Designing a minibinder against an Acidobacteriota DUF3455 protein

The binder covered a patch of strands and loops on a DUF3455 domain-containing protein from Acidobacteriota, where hydrophobic side chains lay among polar and charged ones. The structures were computer models, and every effect on binding was predicted by assessing them, with nothing measured.

Target sequence: MFKLGFKLKLTRALALLALCTFTGLAQEPEPINETKQAVEVNYRAQDLPPACDALKPPSDQVAMFRLYAAGTQNYRWNGTTWIFVEPVATLYADAKYHNKVGMHYAGPTWETNFGTKVTAARVTACTPEATAIPWLLLQVNKTDGPGGILTATTYIQRINTKGGLMPTAPGAIVGATAEVPYTTEYIFFRAKN

The starting design, a 63-residue minibinder: MEDFNFDIDYTEKELKELVRIFILNGIKQKFYKEKKEVTKEDIDKYISKLPLDLQNVYYYVLQ

Predicted structure:
């Protein structure tokens, strides 16, 4: 059985929203029922390495979308070790970092250009690549700003991390800062219907 | 892997906001720098380079 929800929603959205799609701009979309496909197409957020199975959100959650992040993990030297301070990153809708759609910063907080914000807390982690910061599962604990697509977010995965590890050399003085480049992908989940 | 999940029963409001996040902001950034009159053909060309599911959402939700 097809995933009727997507194709039926798109068809219904066409009927409700877009006269232009019925005016013959191009071929009318194929009706979902004509495909006779019974197989539901399930979006999968990410196939996780076996050691990262704990990053799966609860089974009543479904992935909505992925954002790409590029920025820094910021640290401060306390005289003995580097202490993590905050991320400072730009969120992009594409893997080439062209379409800026928000910011990621202390909280940790994810904010869209529309001002919708979510804050989450780490639930668990795994380290499939020792040269990068861990992959994470986070659970949203605060939502703020105008209502929007981020508002429904319940869990966030941080995956495919590169860089961001604290420096190996000690800081030059107490209070020295390090802004360590990193990239990652964030997958946003919501509760199923 | 897709960047956007179309298997969810999004509300009309949610679909419009996803288009704003994934499509309209990109159009604005591209054409804002060029400071030229933006035609339907310019937008259609930009949209044609997106993943097909995003193209479909754009033309069905924001007409």
């Amino acid at each position: 059985m097809f995933k009727l929800g997507f194709k039926l929603k798109l068809t219904r959205a066409l009927a409700l929203l877009a006269l232009c799609t019925f005016t013959g701009l191009a071929q009318e979309p194929e009706p979902i029922n004509e495909t006779k496909q019974a197989v539901e197409v399930n979006y999968r957020a990410q196939d996780l390495p076996p050691a990262c199975d704990a990053l799966k959100p609860p089974s009543d959650q479904v992935a909505m979308f992925r954002l790409y992040a590029a920025g820094t993990q910021n640290y401060r030297w306390n005289g003995t070790t580097w202490i993590f301070v905050e991320p400072v990153a730009t969120l992009y809708a594409d893997a080439k970092y062209h379409n800026k759609v928000g910011m990621h910063y202390a909280g940790p907080t994810w904010e869209t250009n529309f001002g919708t914000k979510v804050t989450a807390a780490r639930v668990t982690a795994c380290t499939p690549e020792a040269t990068a910061i861990p992959w994470l599962l986070l659970q949203v604990n605060k939502t703020d700003g105008p209502g929007g697509i981020l508002t429904a977010t319940t869990y966030i995965q941080r995956i495919n991390t590169k860089g961001g590890l604290m420096p190996t050399a000690p800081g030059a003085i107490v209070g020295a800062t390090a802004e360590v480049p990193y990239t990652t992908e964030y997958i946003f989940f919501r509760a199923k219907n | 892997m897709e960047d956007f999940n179309f298997d969810i029963d999004y509300t009309e409001k949610e679909l419009k906001e996803l288009v704003r996040i994934f499509i309209l902001n990109g159009i604005k950034q591209k054409f804002y720098k060029e400071k030229k009159e933006v035609t339907k053909e310019d937008i259609d060309k930009y949209i044609s380079k997106l993943p097909l599911d995003l193209q479909n959402v754009y033309y069905y939700v924001l007409q």

The binder's N-terminal loop ran along the target strand from V62 to Y68, while its first helix lay against target N99, V101, F114 and I149. Each variant was built on and compared with the current lead, the best design up to that point.

The first variant combined Y10F and F22Q. Binder Y10 had rested on target I149, while F22, in helix 1, sat against target F65, L67 and A93. The result was predicted to be a much looser binder than the starting design, and it was dropped. No reliable pose emerged. Placing a polar amide on a hydrophobic patch was a plausible cause, though the two replacements could not be separated.

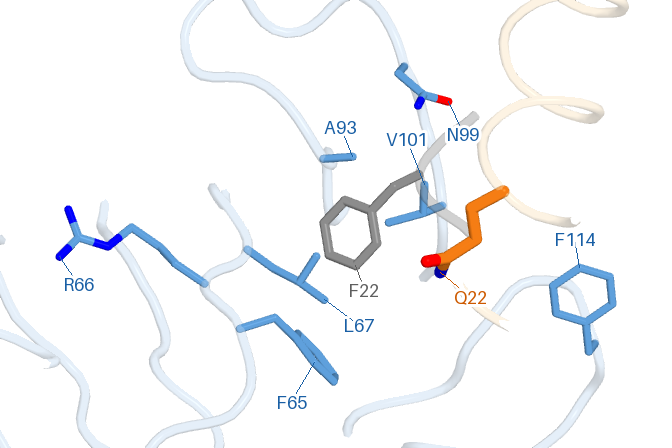
F22Q laid onto the earlier pose near target F65, L67 and A93, with the old side chain gray, the new one orange and target residues blue. These views use one predicted model apiece and draw its polar contacts as dashes; the description keeps to bonds found in a majority of the models.

Next came E17Q, I21K and Y60L. In helix 1, E17 had hydrogen-bonded to the backbone of target I149, and I21 had touched target V101 and F114; Y60, in helix 3, had no stable partner. By the model's estimate, the trio probably lowered affinity sharply, so the lead stood. The variant could not be placed with confidence, perhaps because lysine brought a charge onto a nonpolar surface or glutamine accepted the backbone hydrogen bond less well.

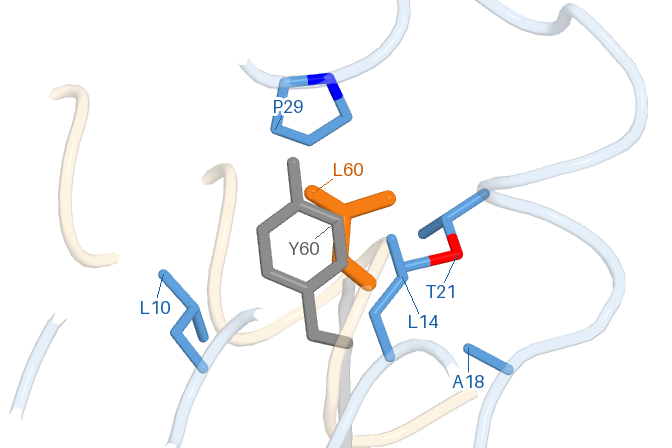
Y60L overlaid on the earlier pose, with target L10, L14 and A18.

M1D changed the binder's first residue, which had only grazed target Y43 and R44. Its computed interface was likely worse than the current lead's, and it was set aside. The pose was uncertain, and such light original contacts offered little explanation.

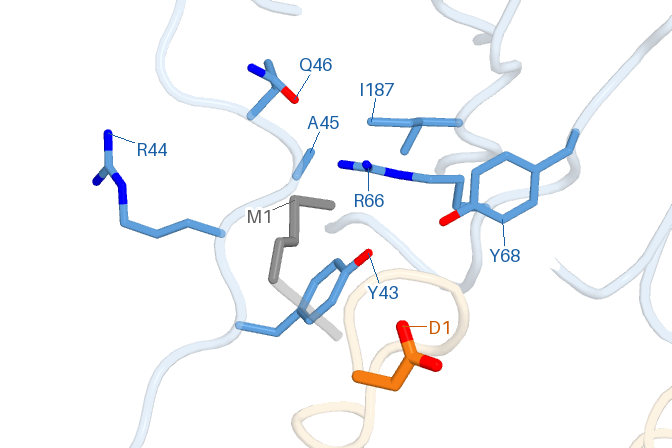
M1D overlaid on the earlier pose, near target Y43 and R44.

F6W, Y10R and E17S were tried together. Loop residue F6 had no lasting contact, whereas Y10 and E17 both met target I149. Predicted engagement of the target fell steeply, and the starting design remained the lead. No dependable pose was found. Changing two partners of target I149 at once may have undermined that region, although the bulkier tryptophan could also have mattered.

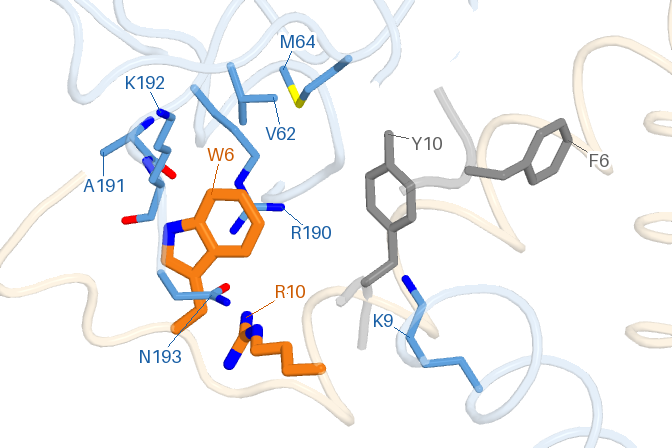
Y10R and F6W overlaid on the earlier pose, with target V62, M64 and R190.

K36R and D53K altered a loop position and a helix 3 position, neither in steady contact with the target. In the calculations, the pair appeared to boost binding, and this variant became the current lead. The pose shifted and K53 formed a salt bridge with target E40, while R36 stayed unengaged. Trading an acid for a base near a target glutamate seemed the likelier contribution, but it was not tested alone.

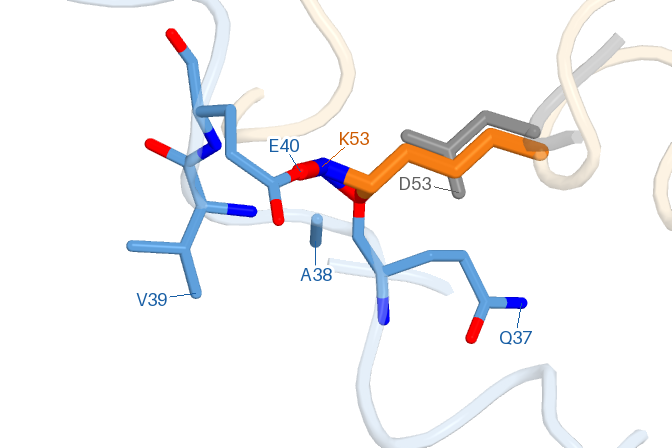
D53K near target V39 and E40, with the old binder laid onto the new pose.

F4Y and K53R followed. Loop residue F4 had brushed target M64 and F65, and K53 had paired with target E40. This variant was modelled as a looser binder than the current lead and was not kept. Neither new side chain held a contact, and in the shifted pose binder D3 lost target R66 and Y68, although F22 gained target Y43 and L67. The lost polar interactions probably outweighed that extra packing.

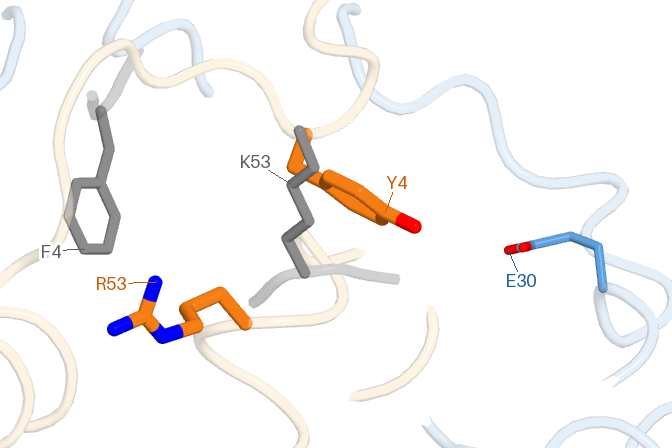
K53R and F4Y with target E30, the old binder laid onto the new pose.

Another variant carried D3N, K28M and K33E. Binder D3 had paired backbone to backbone with target R66 and hydrogen-bonded to target Y68; the two helix 1 lysines had no regular partners. According to the model, these replacements probably raised affinity, and all three were carried forward. N3 kept both hydrogen bonds and added one to the backbone of target A93. As the pose shifted, binder F4, D9 and E17 gained contacts with target F65, R190 and T116 respectively, while K13 and I21 lost hydrogen bonds. A neutral amide may have suited the neighborhood of target D94 better than an acid, though the credit belonged to the set.

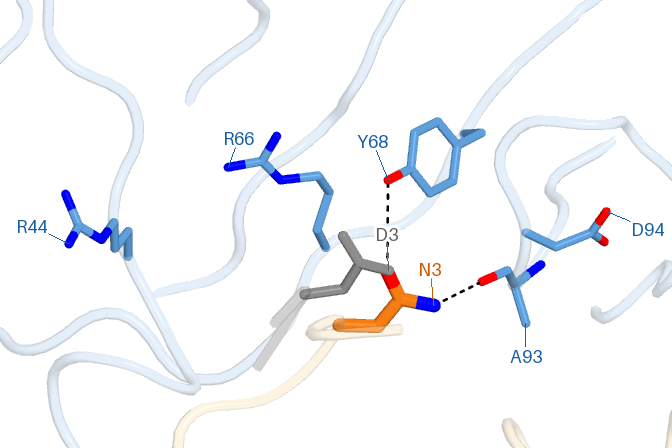
D3N among target R66, Y68, A93 and D94.

E2L, I21E and G26S came next. Binder I21 had leaned on target V101, while E2 and G26 had only skimmed target Y43 and N99 respectively. The predicted interface was likely poorer than that of the current lead, which stayed. The binder adopted a different pose, with E21 hydrogen-bonded to target N113 and lying against F114, S26 bonded to target N99, and L2 making only faint contacts. The new polar bonds apparently did not make up for the original fit.

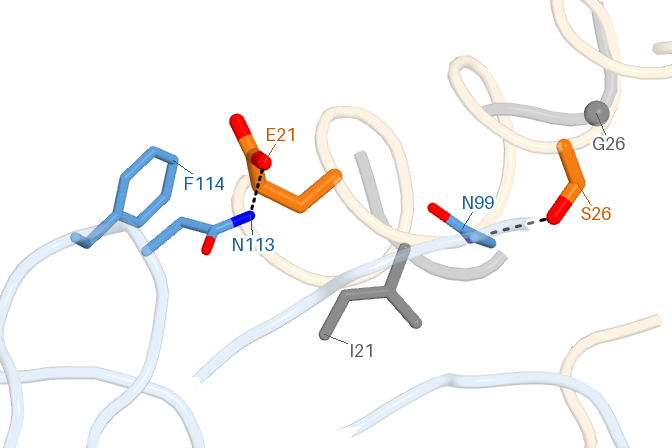
I21E and G26S near target N99, N113 and F114, with the old binder laid onto the new pose.

I8F replaced a loop isoleucine that had nestled against target V62 and M64. Modelled engagement dropped markedly, and the isoleucine was retained. No trustworthy pose remained, suggesting that the site did not readily accommodate a large, flat ring.

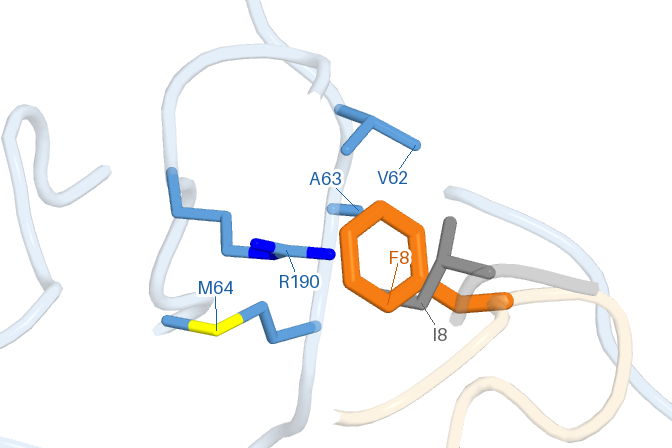
I8F overlaid on the earlier pose, beside target V62, M64 and R190.

I8Y changed the same contact with target V62 and M64. In the prediction it appeared to compromise binding severely, leaving the lead unchanged. Y8 reached target V62 but no longer M64. The shifted binder also lost the packing of F4 and K13, though L18 gained target F65. Together, the two single replacements pointed to a preference for a compact aliphatic side chain here.

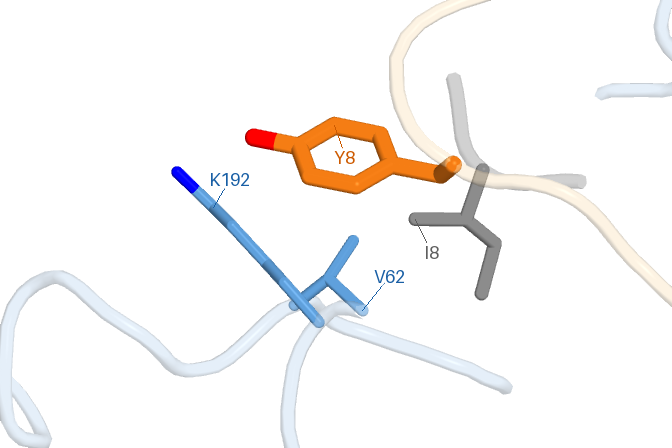
I8Y near target V62 and K192, with the old binder laid onto the new pose.

N3F was then paired with F22M. Binder N3 had hydrogen-bonded to target R66, Y68 and A93, and F22 had covered target F65, L67 and A93. The outcome was a far looser predicted binder, which was discarded. Its placement was unresolved. Phenylalanine lacks asparagine's hydrogen-bonding side chain, and methionine is more flexible than a ring, so either replacement could have been responsible.

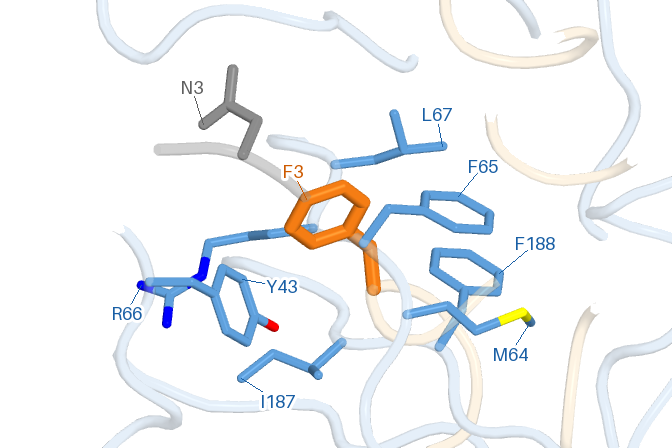
N3F overlaid on the earlier pose, near target Y43, F65 and R66.

E2R, E17K and M28I were introduced together. Binder E2 had lightly touched target Y43 and M28 had no steady partner, but E17 had hydrogen-bonded to target T116 and the backbone of I149 and L150. The model indicated that affinity probably fell a long way, so none was kept. There was no convincing pose. Backbone NH groups and a threonine hydroxyl make good partners for a carboxylate, and lysine probably could not take over that role.

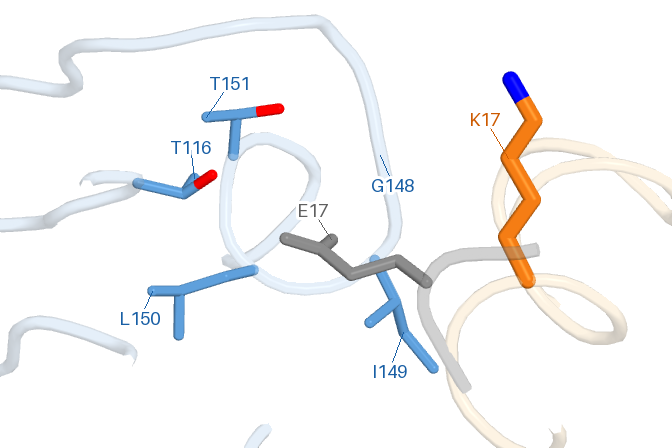
E17K overlaid on the earlier pose, beside target T116, I149 and L150.

E14Q came with L52R. Helix 1 residue E14 had formed a salt bridge with target R190 and lain against G148 and I149, while L52, in helix 3, had no consistent contact. The computed interface was likely far worse than the current lead's, and the variant was dropped. No pose was well supported. Removing the charge opposite target R190 was one possible reason, and arginine disturbing the binder's own packing was another.

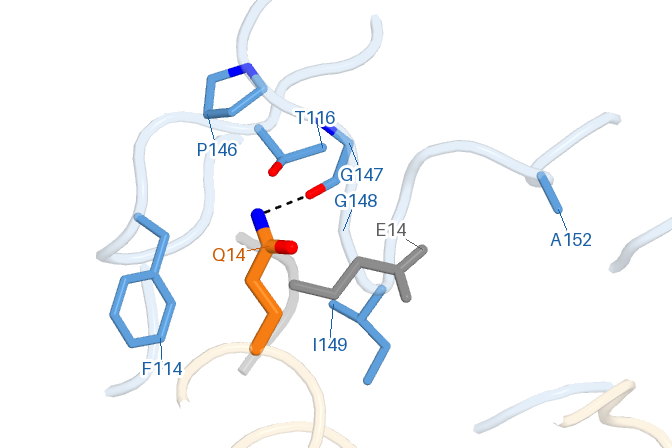
E14Q with target G147, G148 and I149.

K13E and E17R reversed two charges in helix 1, where K13 had touched target G147 and E17 had bonded to target T116, I149 and L150. Expected engagement waned greatly, and the lead held. The model could not settle on a placement. Like lysine, arginine is a hydrogen-bond donor, so it may have been mismatched at position 17, though K13E could have contributed.

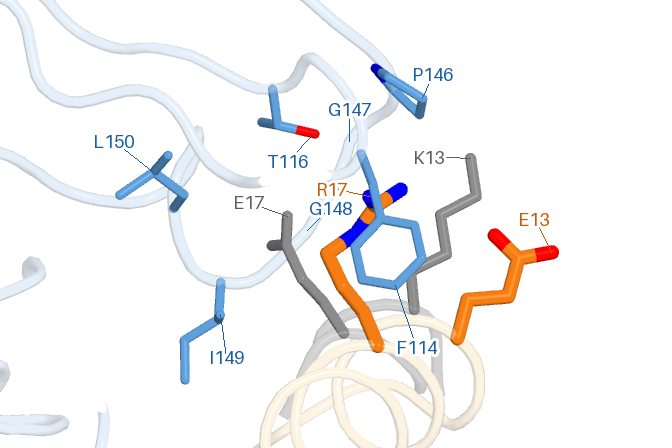
E17R and K13E overlaid on the earlier pose, near target T116, G147 and I149.

Y10F, E17T and Q29W each altered a partner of the target's backbone: Y10 had bonded to target M64, E17 to target I149 and L150, and Q29 to target H98 and K100. Computationally, the combination appeared to weaken binding a great deal, and it was not adopted. With no reliable pose the cause was uncertain, but losing a hydroxyl, a carboxylate and an amide could have disrupted any of those bonds.

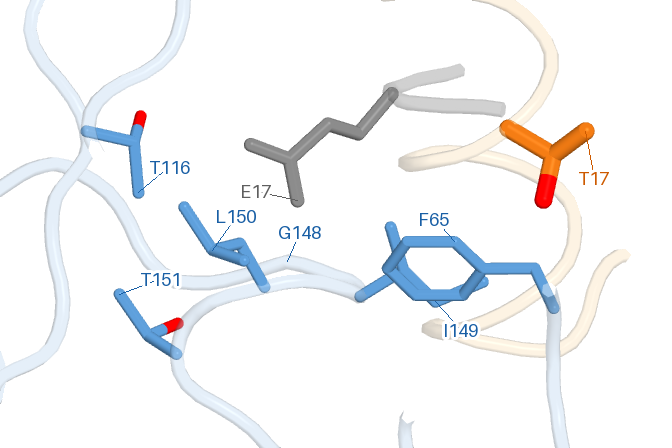
E17T overlaid on the earlier pose, near target T116, I149 and L150.

E2R was also tried with N25M. Binder E2 had grazed target Y43, and N25, in helix 1, had rested on target V101 and F114. This was predicted to bind more loosely than the current lead and was set aside. R2 found no stable partner, while M25 kept the old packing and added target N113. In the shifted pose, binder N3 gained packing on target Y68 and N5 lost it on target Y43. These mixed changes did not clearly explain the decline.

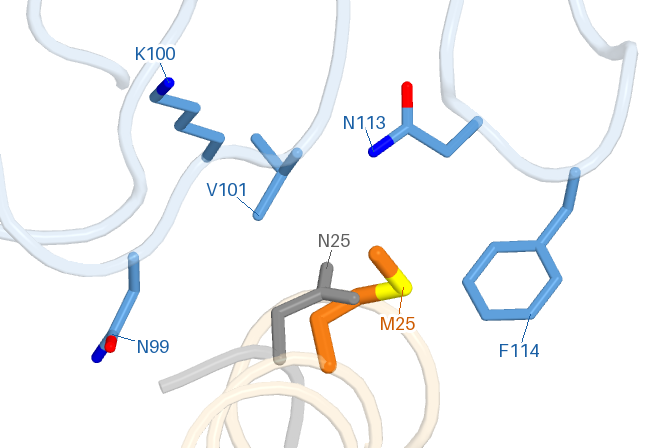
N25M among target V101, N113 and F114.

F4I replaced the loop phenylalanine that had lain against target F65. By the model's reckoning it probably increased affinity greatly, and the variant became the current lead. I4 itself only skimmed target Y43, M64 and F65, but the pose shifted so that binder N3 packed against target Y68 and binder D7 no longer sat close to the like-charged target E40. The smaller side chain may therefore have helped indirectly, by letting the loop settle more favorably.

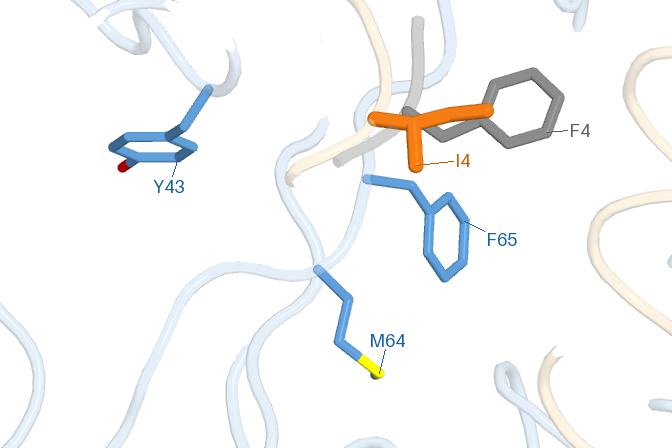
F4I beside target Y43, M64 and F65.

E2D and D9E changed the lengths of two acidic loop residues. E2 had brushed target V41, N42 and Y43, and the backbone of D9 had bonded to target R190. The predicted interface was likely about equal to the current lead's, so the lead was kept. D2 gained a salt bridge and a backbone hydrogen bond with target R44, while E9 retained its bond and touched target M1. Binder N3, however, lost its hold on target Y68, which may have cancelled the gains.

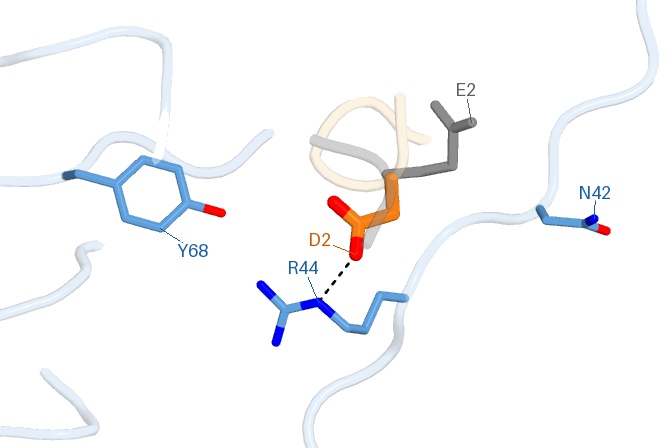
E2D near target N42, R44 and Y68, with the old binder laid onto the new pose.

The best design overall carried D3N, F4I, K28M, K33E, K36R and D53K. It was predicted to bind far better than the starting design, with a confidently modelled interface.

Its sequence: MENINFDIDYTEKELKELVRIFILNGIMQKFYEEKREVTKEDIDKYISKLPLKLQNVYYYVLQ

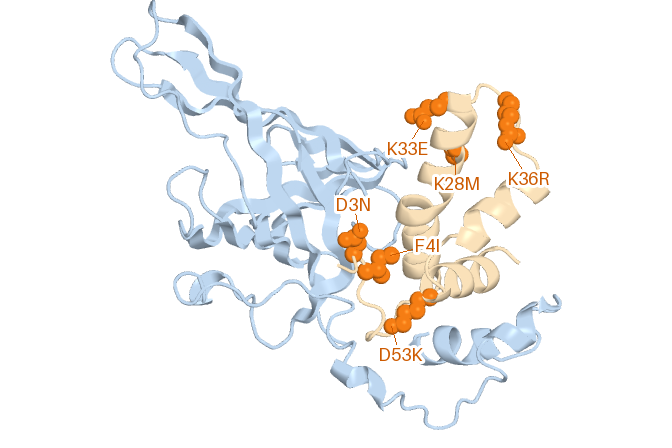
The final complex, with the target pale blue, the binder pale orange and side chains that differ from the start as orange spheres.

Taken together, the predictions favored a binder loop fitted closely along the target strand, with N3 and N5 pairing with the backbone of target R66 and M64, and Y10 also bonding to M64. The clearest evidence, from single replacements, favored isoleucine over phenylalanine at binder positions 4 and 8, and argued against tyrosine at 8 and aspartate at 1.

In helix 1, the favored designs kept glutamate at 14 for target R190 and at 17 for target T116 and the I149 loop. They had hydrophobic I21 against target V101, aromatic F22 on target F65, L67 and A93, and amides at 25 and 29. These preferences were less certain because the replacements came in groups, as did lysine at 53, whose salt bridge was not among the final design's contacts. On that evidence, the predictions favored avoiding charges at 21, keeping the ring at 22 and preserving both glutamates. They also favored leaving the existing hydrogen bonds around position 3 intact, since new contacts brought no net gain when those were lost.